# Nanobody designs against quinol monooxygenase YgiN

Target, YgiN from Burkholderiaceae: MQAKIAVIGTLRISPQQVRKVIPHLRTLIEASRLHEGCIAYDVAEDCFEPGVIRVSEIWNDRECLESHISHPDVQPWHAALRSFDVLESRYVVLEVSGANVI

Starting nanobody, numbered sequentially along the chain: QVQLQESGGGSVQAGGSLRLSCVASGSSISSYDMDWYRQAPGKQRELVAGISKDGTELYGDFVKGRFTISRDNAKNTVYLQMDSLKPEDTAVYYCAAIKFLLAFALETYWGHGTQVTVSS

The two are predicted to dock like this:
Amino acid sequence: MQAKIAVIGTLRISPQQVRKVIPHLRTLIEASRLHEGCIAYDVAEDCFEPGVIRVSEIWNDRECLESHISHPDVQPWHAALRSFDVLESRYVVLEVSGANVI
Amino acid sequence: QVQLQESGGGSVQAGGSLRLSCVASGSSISSYDMDWYRQAPGKQRELVAGISKDGTELYGDFVKGRFTISRDNAKNTVYLQMDSLKPEDTAVYYCAAIKFLLAFALETYWGHGTQVTVSS
């Protein structure tokens, strides 16, 4: 596995909106997994914090992540996200020296 | 950093119209999604309208076709045309510029706000 970029993130929205955001997330995830260099693109609800969504992404390299960010498939998600009450958005991009499946 | 300055607020009778402007400096708005928010005393700030970099528009449910957002990238300006104003539209209106750093990560830059007052 050749992976140089990991993304770990948190999106907090109003708990009442989680069910409404899921169809938009499904669309984003399905499209993103087909983008060049996407190794993993995972989104989950936090078990203990209502409204908190955890995001994990793995990319071959920074160029692939940058192409993903500007990809037309991401625009519907950006439009949808603006209609939700985003309370917190925090993301870390990690440059990694290697990755092994265990 | 983009800096935003709103104008066009004021007092108007119910049923009247106002046009808000938001002039940006420090960066071109062509790389930002642009929104209008409003906040009435004692209420949470709420989205009024947004227009993406590609021109896609969205509106809060309460707008019901009464407001129109537009952008003029050449003038670095975003507009909110507000028609059929109601007293419940009374609020401070804020312009916001949004830059997506990642699909889920964003930075928001706020204007200082302009007061809109609608008399019954």

All structures and changes in binding described here came from prediction, and none was measured.

## Design 1: L102Y and F104L

L102Y with F104L was predicted to diminish binding. In the starting CDR3, L102 lay against target L65, I69, Y91 and V93, while F104 filled a pocket lined by target L11, L25, L28, Y41, V55, W77 and Y91. The variant could not be placed reliably. Leucine may have underfilled the pocket, or tyrosine crowded the neighboring patch.

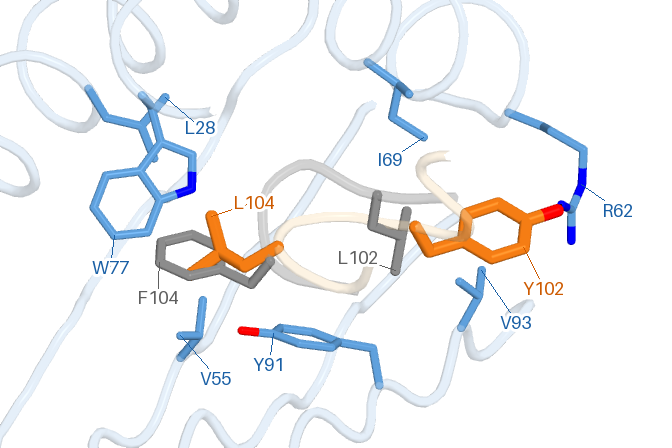
F104L and L102Y near target L28, I69, W77 and Y91, with old side chains gray, new ones orange and target residues blue. These views use one predicted model apiece and draw its polar contacts as dashes; the text counts only contacts that most of the models share.

## Design 2: D35R and F100L

The predicted effect of D35R and F100L was negative. D35 in CDR1 had formed a salt bridge with target R82, and F100 in CDR3 had rested on target H78 and R82. No dependable pose emerged. Putting a positive charge opposite the target's arginine was a plausible cause, though losing the aromatic ring could also have mattered.

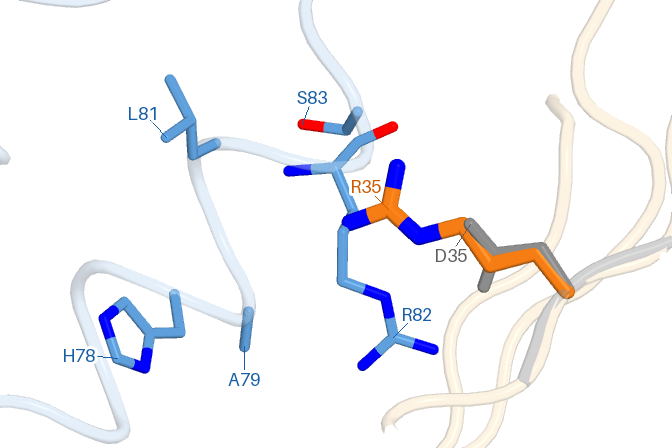
D35R near target L81, R82 and S83, with the variant laid onto the earlier design's pose.

## Design 3: D33N and D54P

Swapping in D33N and D54P was predicted to diminish binding. Binder D33 had also paired with the charge of target R82, whereas D54 in CDR2 only grazed target Q75. Asparagine cannot form a salt bridge and proline restricts the backbone, but the variant's pose was too uncertain to implicate either.

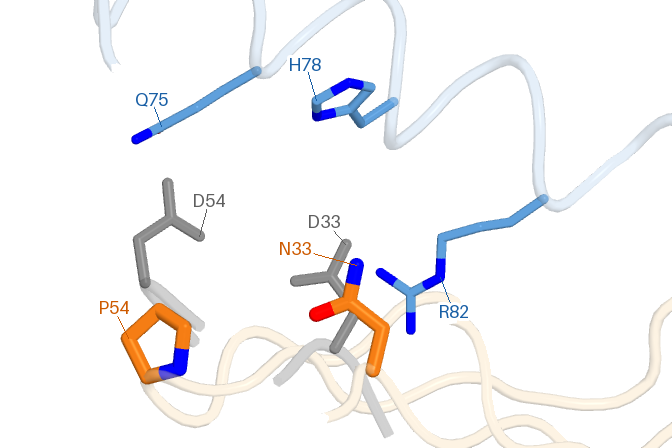
D33N and D54P with target Q75, H78 and R82.

## Design 4: M34D and G50W

M34D and G50W left predicted binding essentially unchanged. M34 in CDR1 and G50 in CDR2 had each only brushed target R82. The new aspartate made no lasting contact, while the tryptophan lay against target A79 and R82. The added contact brought no net benefit, and the starting nanobody remained the current lead.

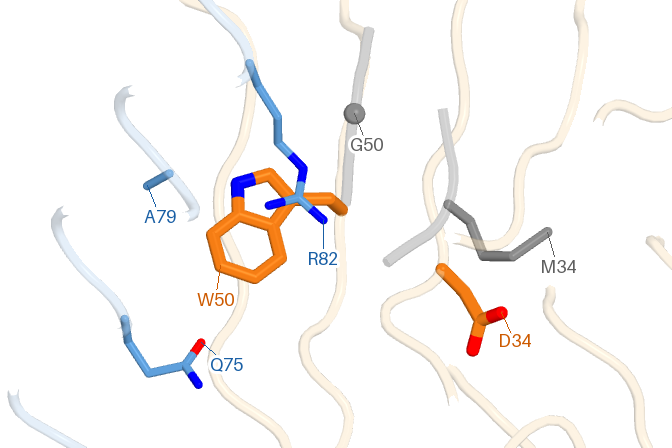
G50W and M34D beside target Q75, A79 and R82.

## Design 5: L102V and F104Y

For L102V with F104Y, the predicted effect was negative, and the binding mode became uncertain. Valine shortened the binder side chain that had reached target L65, I69, Y91 and V93. Tyrosine added a hydroxyl to the ring that had occupied the largely nonpolar pocket, where burying a polar group may have been costly.

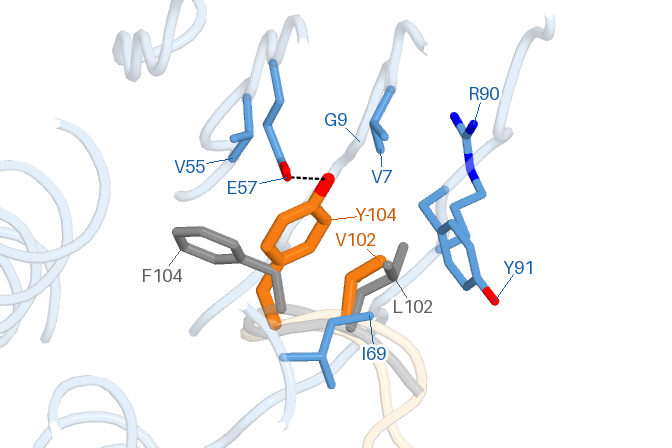
F104Y and L102V near target V55, E57, I69 and Y91.

## Design 6: D35P and L101F

D35P and L101F were predicted to diminish binding sharply. Proline removed the binder's salt bridge from position 35 to target R82, and L101 in CDR3 had made only glancing contact with target I69. With no trustworthy pose, the explanation stayed tentative: proline lacks both the charge and the backbone NH, and may have disturbed the nanobody's strand.

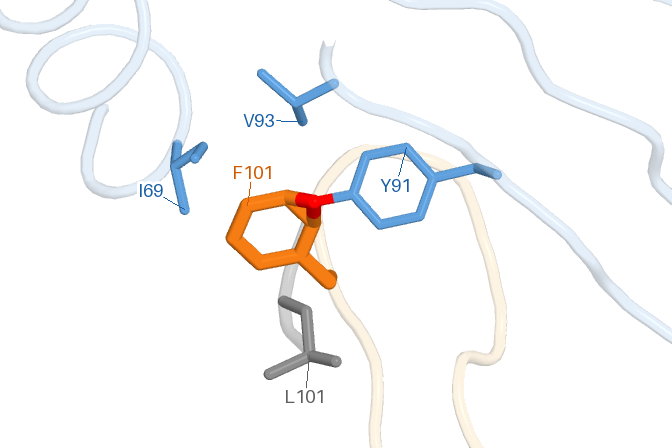
L101F near target I69, Y91 and V93.

## Design 7: D54L and F100R

The pair D54L and F100R had a negative predicted effect. Binder D54 had been marginal, at the edge of target Q75, but F100 had sat against target H78 and R82. The complex could not be modelled with confidence. An arginine at position 100 might have been repelled by the target's R82.

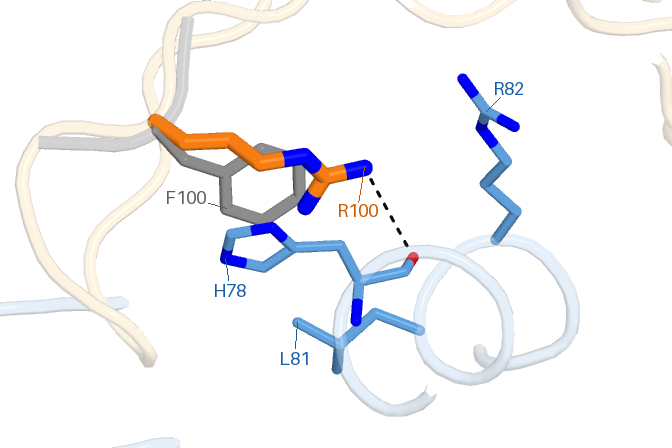
F100R alongside target H78, L81 and R82.

## Design 8: D33Y and A103N

D33Y with A103N was predicted to boost binding. Binder Y33 gave up the aspartate's salt bridge to target R82, but lay against R82 and H78 and hydrogen-bonded to target Q75 and H78. In CDR3, A103 had offered only a backbone hydrogen bond to target W77. N103 kept it, nestled against target L28, V74 and W77, and hydrogen-bonded to target H68 and H78.

Elsewhere, binder R45 gained a salt bridge with target D85 and binder F100 reached target L81, while binder F104 lost contact with target Y91. Both new side chains seemed to suit a surface mixing nonpolar groups with polar partners, though their contributions could not be separated. This design became the current lead.

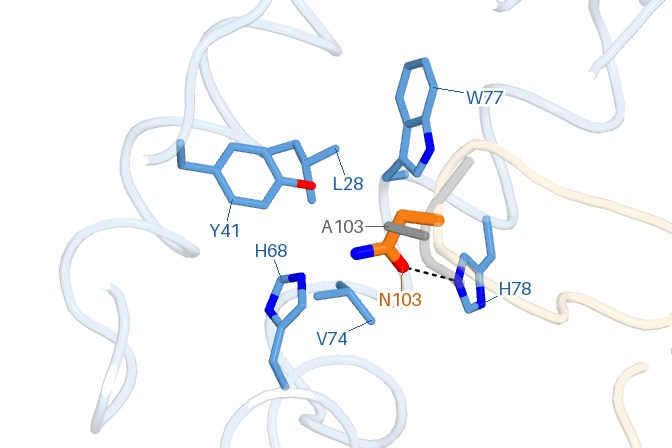
A103N among target L28, H68, V74, W77 and H78.

## Design 9: N103A and F104L

Against the new lead, N103A and F104L were predicted to diminish binding. Binder A103 still touched target L28 and V74 and made backbone hydrogen bonds to W77 and H78, but the bond to target H68 was gone. Binder L104 stayed in the pocket and gained contact and a backbone hydrogen bond with target Y91, yet no longer reached L11 or L25. Lost polar bonding and a less complete fit could both have contributed.

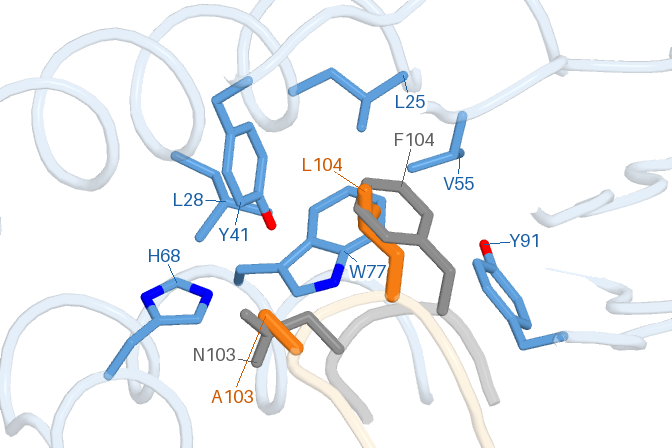
F104L and N103A with target L25, L28, H68, W77 and Y91.

## Design 10: L58M and L102S

The predicted effect of L58M and L102S was positive. M58 in CDR2 touched target A79, as the leucine had. Binder S102 retained target I69 and Y91 but let go of L65, and binder F104 regained target Y91. A smaller residue at 102 may have let the loop settle better, although the contacts did not clearly explain the gain. Both swaps entered the current lead.

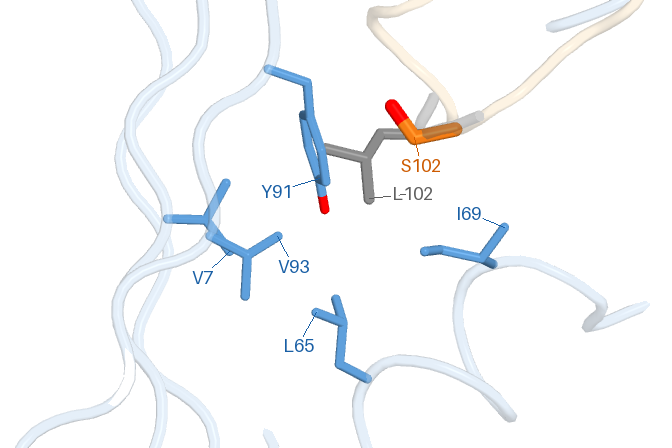
L102S near target L65, I69, Y91 and V93.

## Design 11: S52T and N103A

S52T and N103A had a strongly negative predicted effect. In CDR2, T52 skimmed target R82 just as serine had. Binder A103 kept only the backbone hydrogen bond to target W77, losing the asparagine's fit against L28, V74 and W77 and its bonds to H68 and H78. Binder S102 picked up a backbone bond to target H78, evidently too little to compensate. The contacts pointed toward position 103, without clearing the threonine.

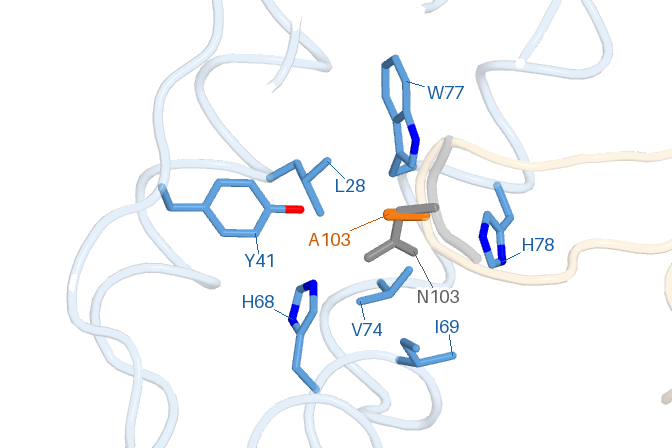
N103A facing target L28, H68, V74, W77 and H78.

## Design 12: F100A and N103L

A large drop in binding was predicted for F100A with N103L. Alanine removed the binder ring that had covered target H78, L81 and R82, and leucine lacked the amide suited to target H68 and H78. Weakening both CDR3 contacts at once may explain why no convincing pose was found.

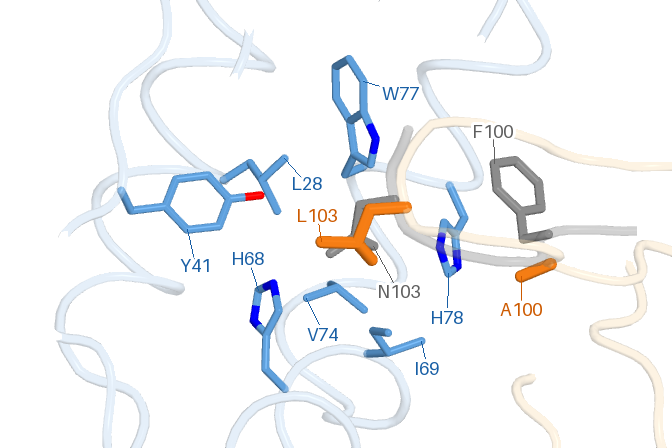
N103L and F100A near target L28, H68, W77 and H78.

## Design 13: Y33F and N103L

Y33F and N103L were predicted to diminish binding greatly. Binder F33 lay against target H78 and R82, without the tyrosine's hydrogen bonds to Q75 and H78. Binder L103 touched target L28, H68, I69, V74 and W77 and kept the backbone bond to W77, but bonded to neither histidine. Binder S102 also lost target I69. Both swaps roughly preserved size, which suggested that nonpolar contact could not replace the polar groups.

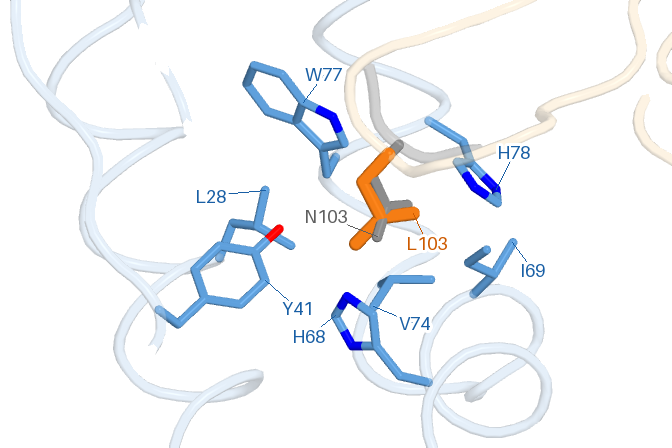
N103L among target L28, H68, I69, V74, W77 and H78.

## Design 14: Y33V and F104Y

With Y33V and F104Y, the predicted effect was strongly negative. Binder V33 lost the hydrogen bonds to target Q75 and H78 and scarcely reached R82. Binder Y104 hydrogen-bonded to target Y41 and E57, but lost L11, L25, W77 and a backbone bond with R90.

Binder I98 gained target R82, while binder F100, S102 and N103 lost target L81, I69 and V74, respectively. The hydroxyl may have found its partners at the cost of displacing the loop, though the valine could have shared the blame.

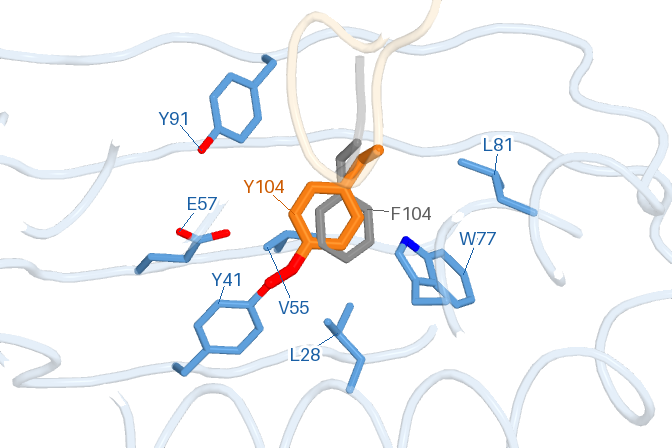
F104Y with target L28, Y41, V55, E57 and W77.

## Design 15: S102A and N103A

Making the swaps S102A and N103A was predicted to diminish binding. Binder A102 retained target I69 and Y91 and added a backbone hydrogen bond to H78, while A103 was again left with only its backbone bond to target W77. Binder M58 lost target A79, and binder L106 lost target L81. The missing asparagine seemed the likelier cause, since position 102 kept its contacts.

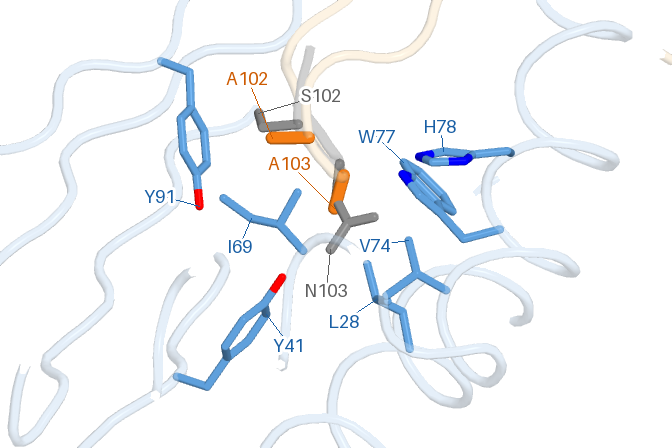
N103A and S102A near target I69, V74, W77, H78 and Y91.

## Design 16: I51L and S52N

I51L and S52N were predicted to boost binding. In the current lead, both CDR2 positions had only grazed target R82. Now L51 bonded to it through the backbone, as I51 had in the starting design, and N52 added a hydrogen bond. Binder Y33 also settled against target H78, and binder K53 against target Q75. Asparagine's amide oxygen suits an arginine partner, so better bonding around R82 was a reasonable explanation. Both swaps were carried into the current lead.

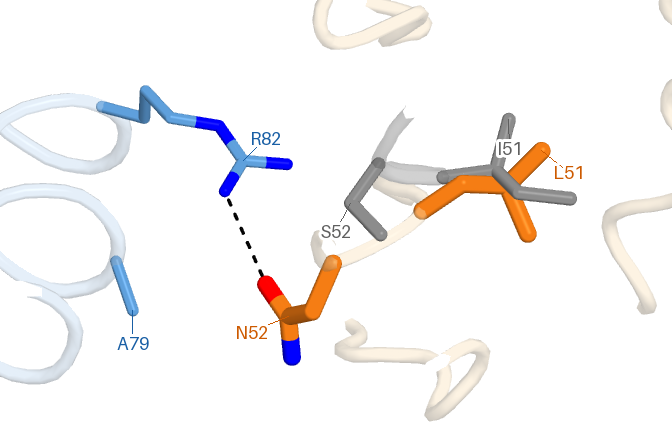
S52N and I51L beside target A79 and R82.

## Design 17: L51D and N103I

The predicted effect of L51D with N103I was negative. Binder D51 kept the backbone bond to target R82 and added a salt bridge. Binder I103 touched target L28, H68, I69, V74 and Y91 and made backbone bonds to W77 and H78, but lost the bond to H68.

Binder S102 gained a backbone bond to target H78, whereas binder Y33 lost its hold on H78 and binder F104 lost target L11. The extra charge pair apparently did not offset these losses.

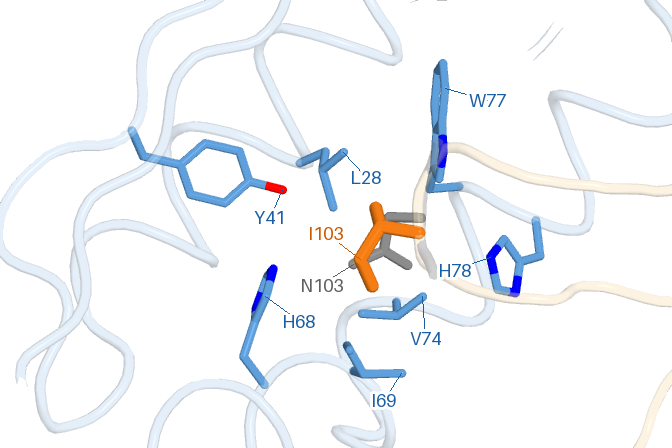
N103I among target L28, H68, I69, V74 and H78.

## Design 18: D35G and S102R

D35G and S102R were predicted to diminish binding severely, and no reliable pose remained. Glycine removed the binder's salt bridge to target R82. Arginine put a long, charged side chain where the small binder S102 had met target I69 and Y91. Either could have disrupted the fit.

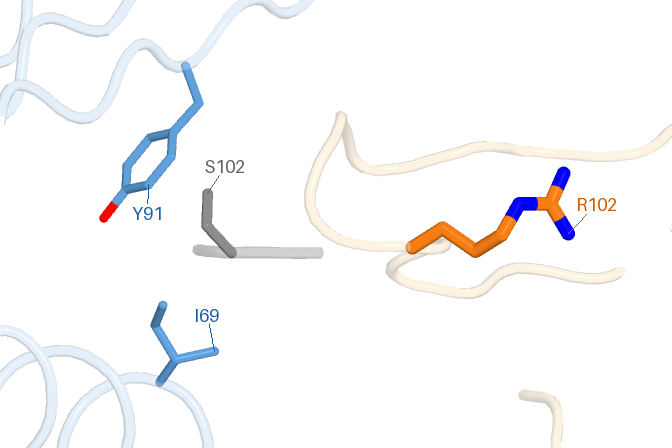
S102R near target I69 and Y91, with the variant laid onto the earlier design's pose.

## Design 19: D35Y and F104I

For D35Y and F104I, the predicted effect was markedly negative, with the pose unresolved. Tyrosine could not reproduce binder D35's charge pairing with target R82. Branched isoleucine was probably a poor substitute for the flat ring of binder F104, which had spanned the target pocket from L11 and L25 to W77 and Y91.

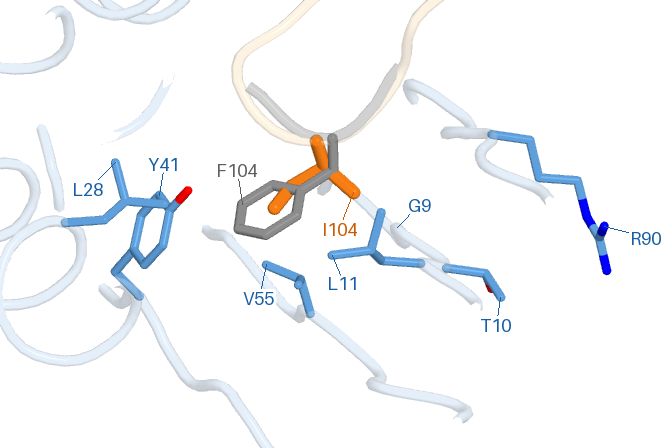
F104I near target L11, L28, Y41 and V55.

## What the predictions favor for YgiN

Design 16 was the best overall, carrying D33Y, I51L, S52N, L58M, L102S and A103N. Its modelled interface was confident, and its predicted binding far exceeded that of the start.

Final nanobody: QVQLQESGGGSVQAGGSLRLSCVASGSSISSYYMDWYRQAPGKQRELVAGLNKDGTEMYGDFVKGRFTISRDNAKNTVYLQMDSLKPEDTAVYYCAAIKFLSNFALETYWGHGTQVTVSS

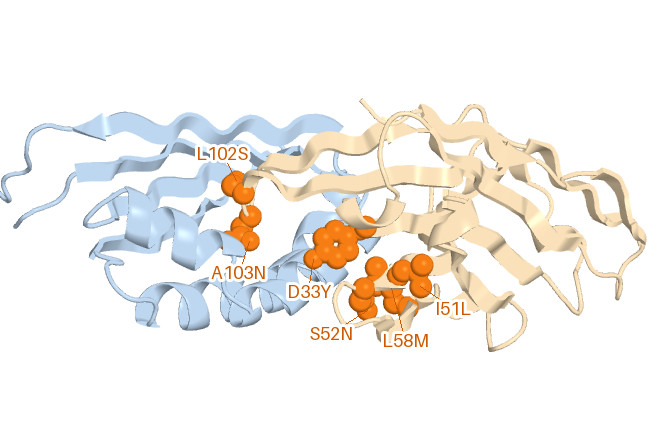
The final complex, with the target pale blue, the binder pale orange and side chains that differ from the start as orange spheres.

Because every design combined swaps, preferences at single positions remained inferences. In CDR3, the predictions favored phenylalanine at binder position 104 for the pocket around target L11, L25, L28 and W77, and asparagine at 103 to bond with target H68 and H78. They also favored phenylalanine at 100, over target H78, L81 and R82, and a small serine at 102, beside target I69 and Y91.

Target R82 was the other focus. The favored binder surrounded it with an acidic D35, hydrogen bonds from N52 and the L51 backbone, and contact from M58 and Y33, whose side chain also bonded to target H78. Framework Y37 bonded to the backbone of R82, and framework L47 rested on target S83.

The predictions argued against replacing binder D35 or F100, putting aliphatic residues or tyrosine at 104, and removing the polar groups of Y33 and N103. They favored a fully occupied nonpolar pocket with hydrogen-bonding partners for the nearby histidines and arginine, and extra bulk or an added salt bridge did not guarantee a gain.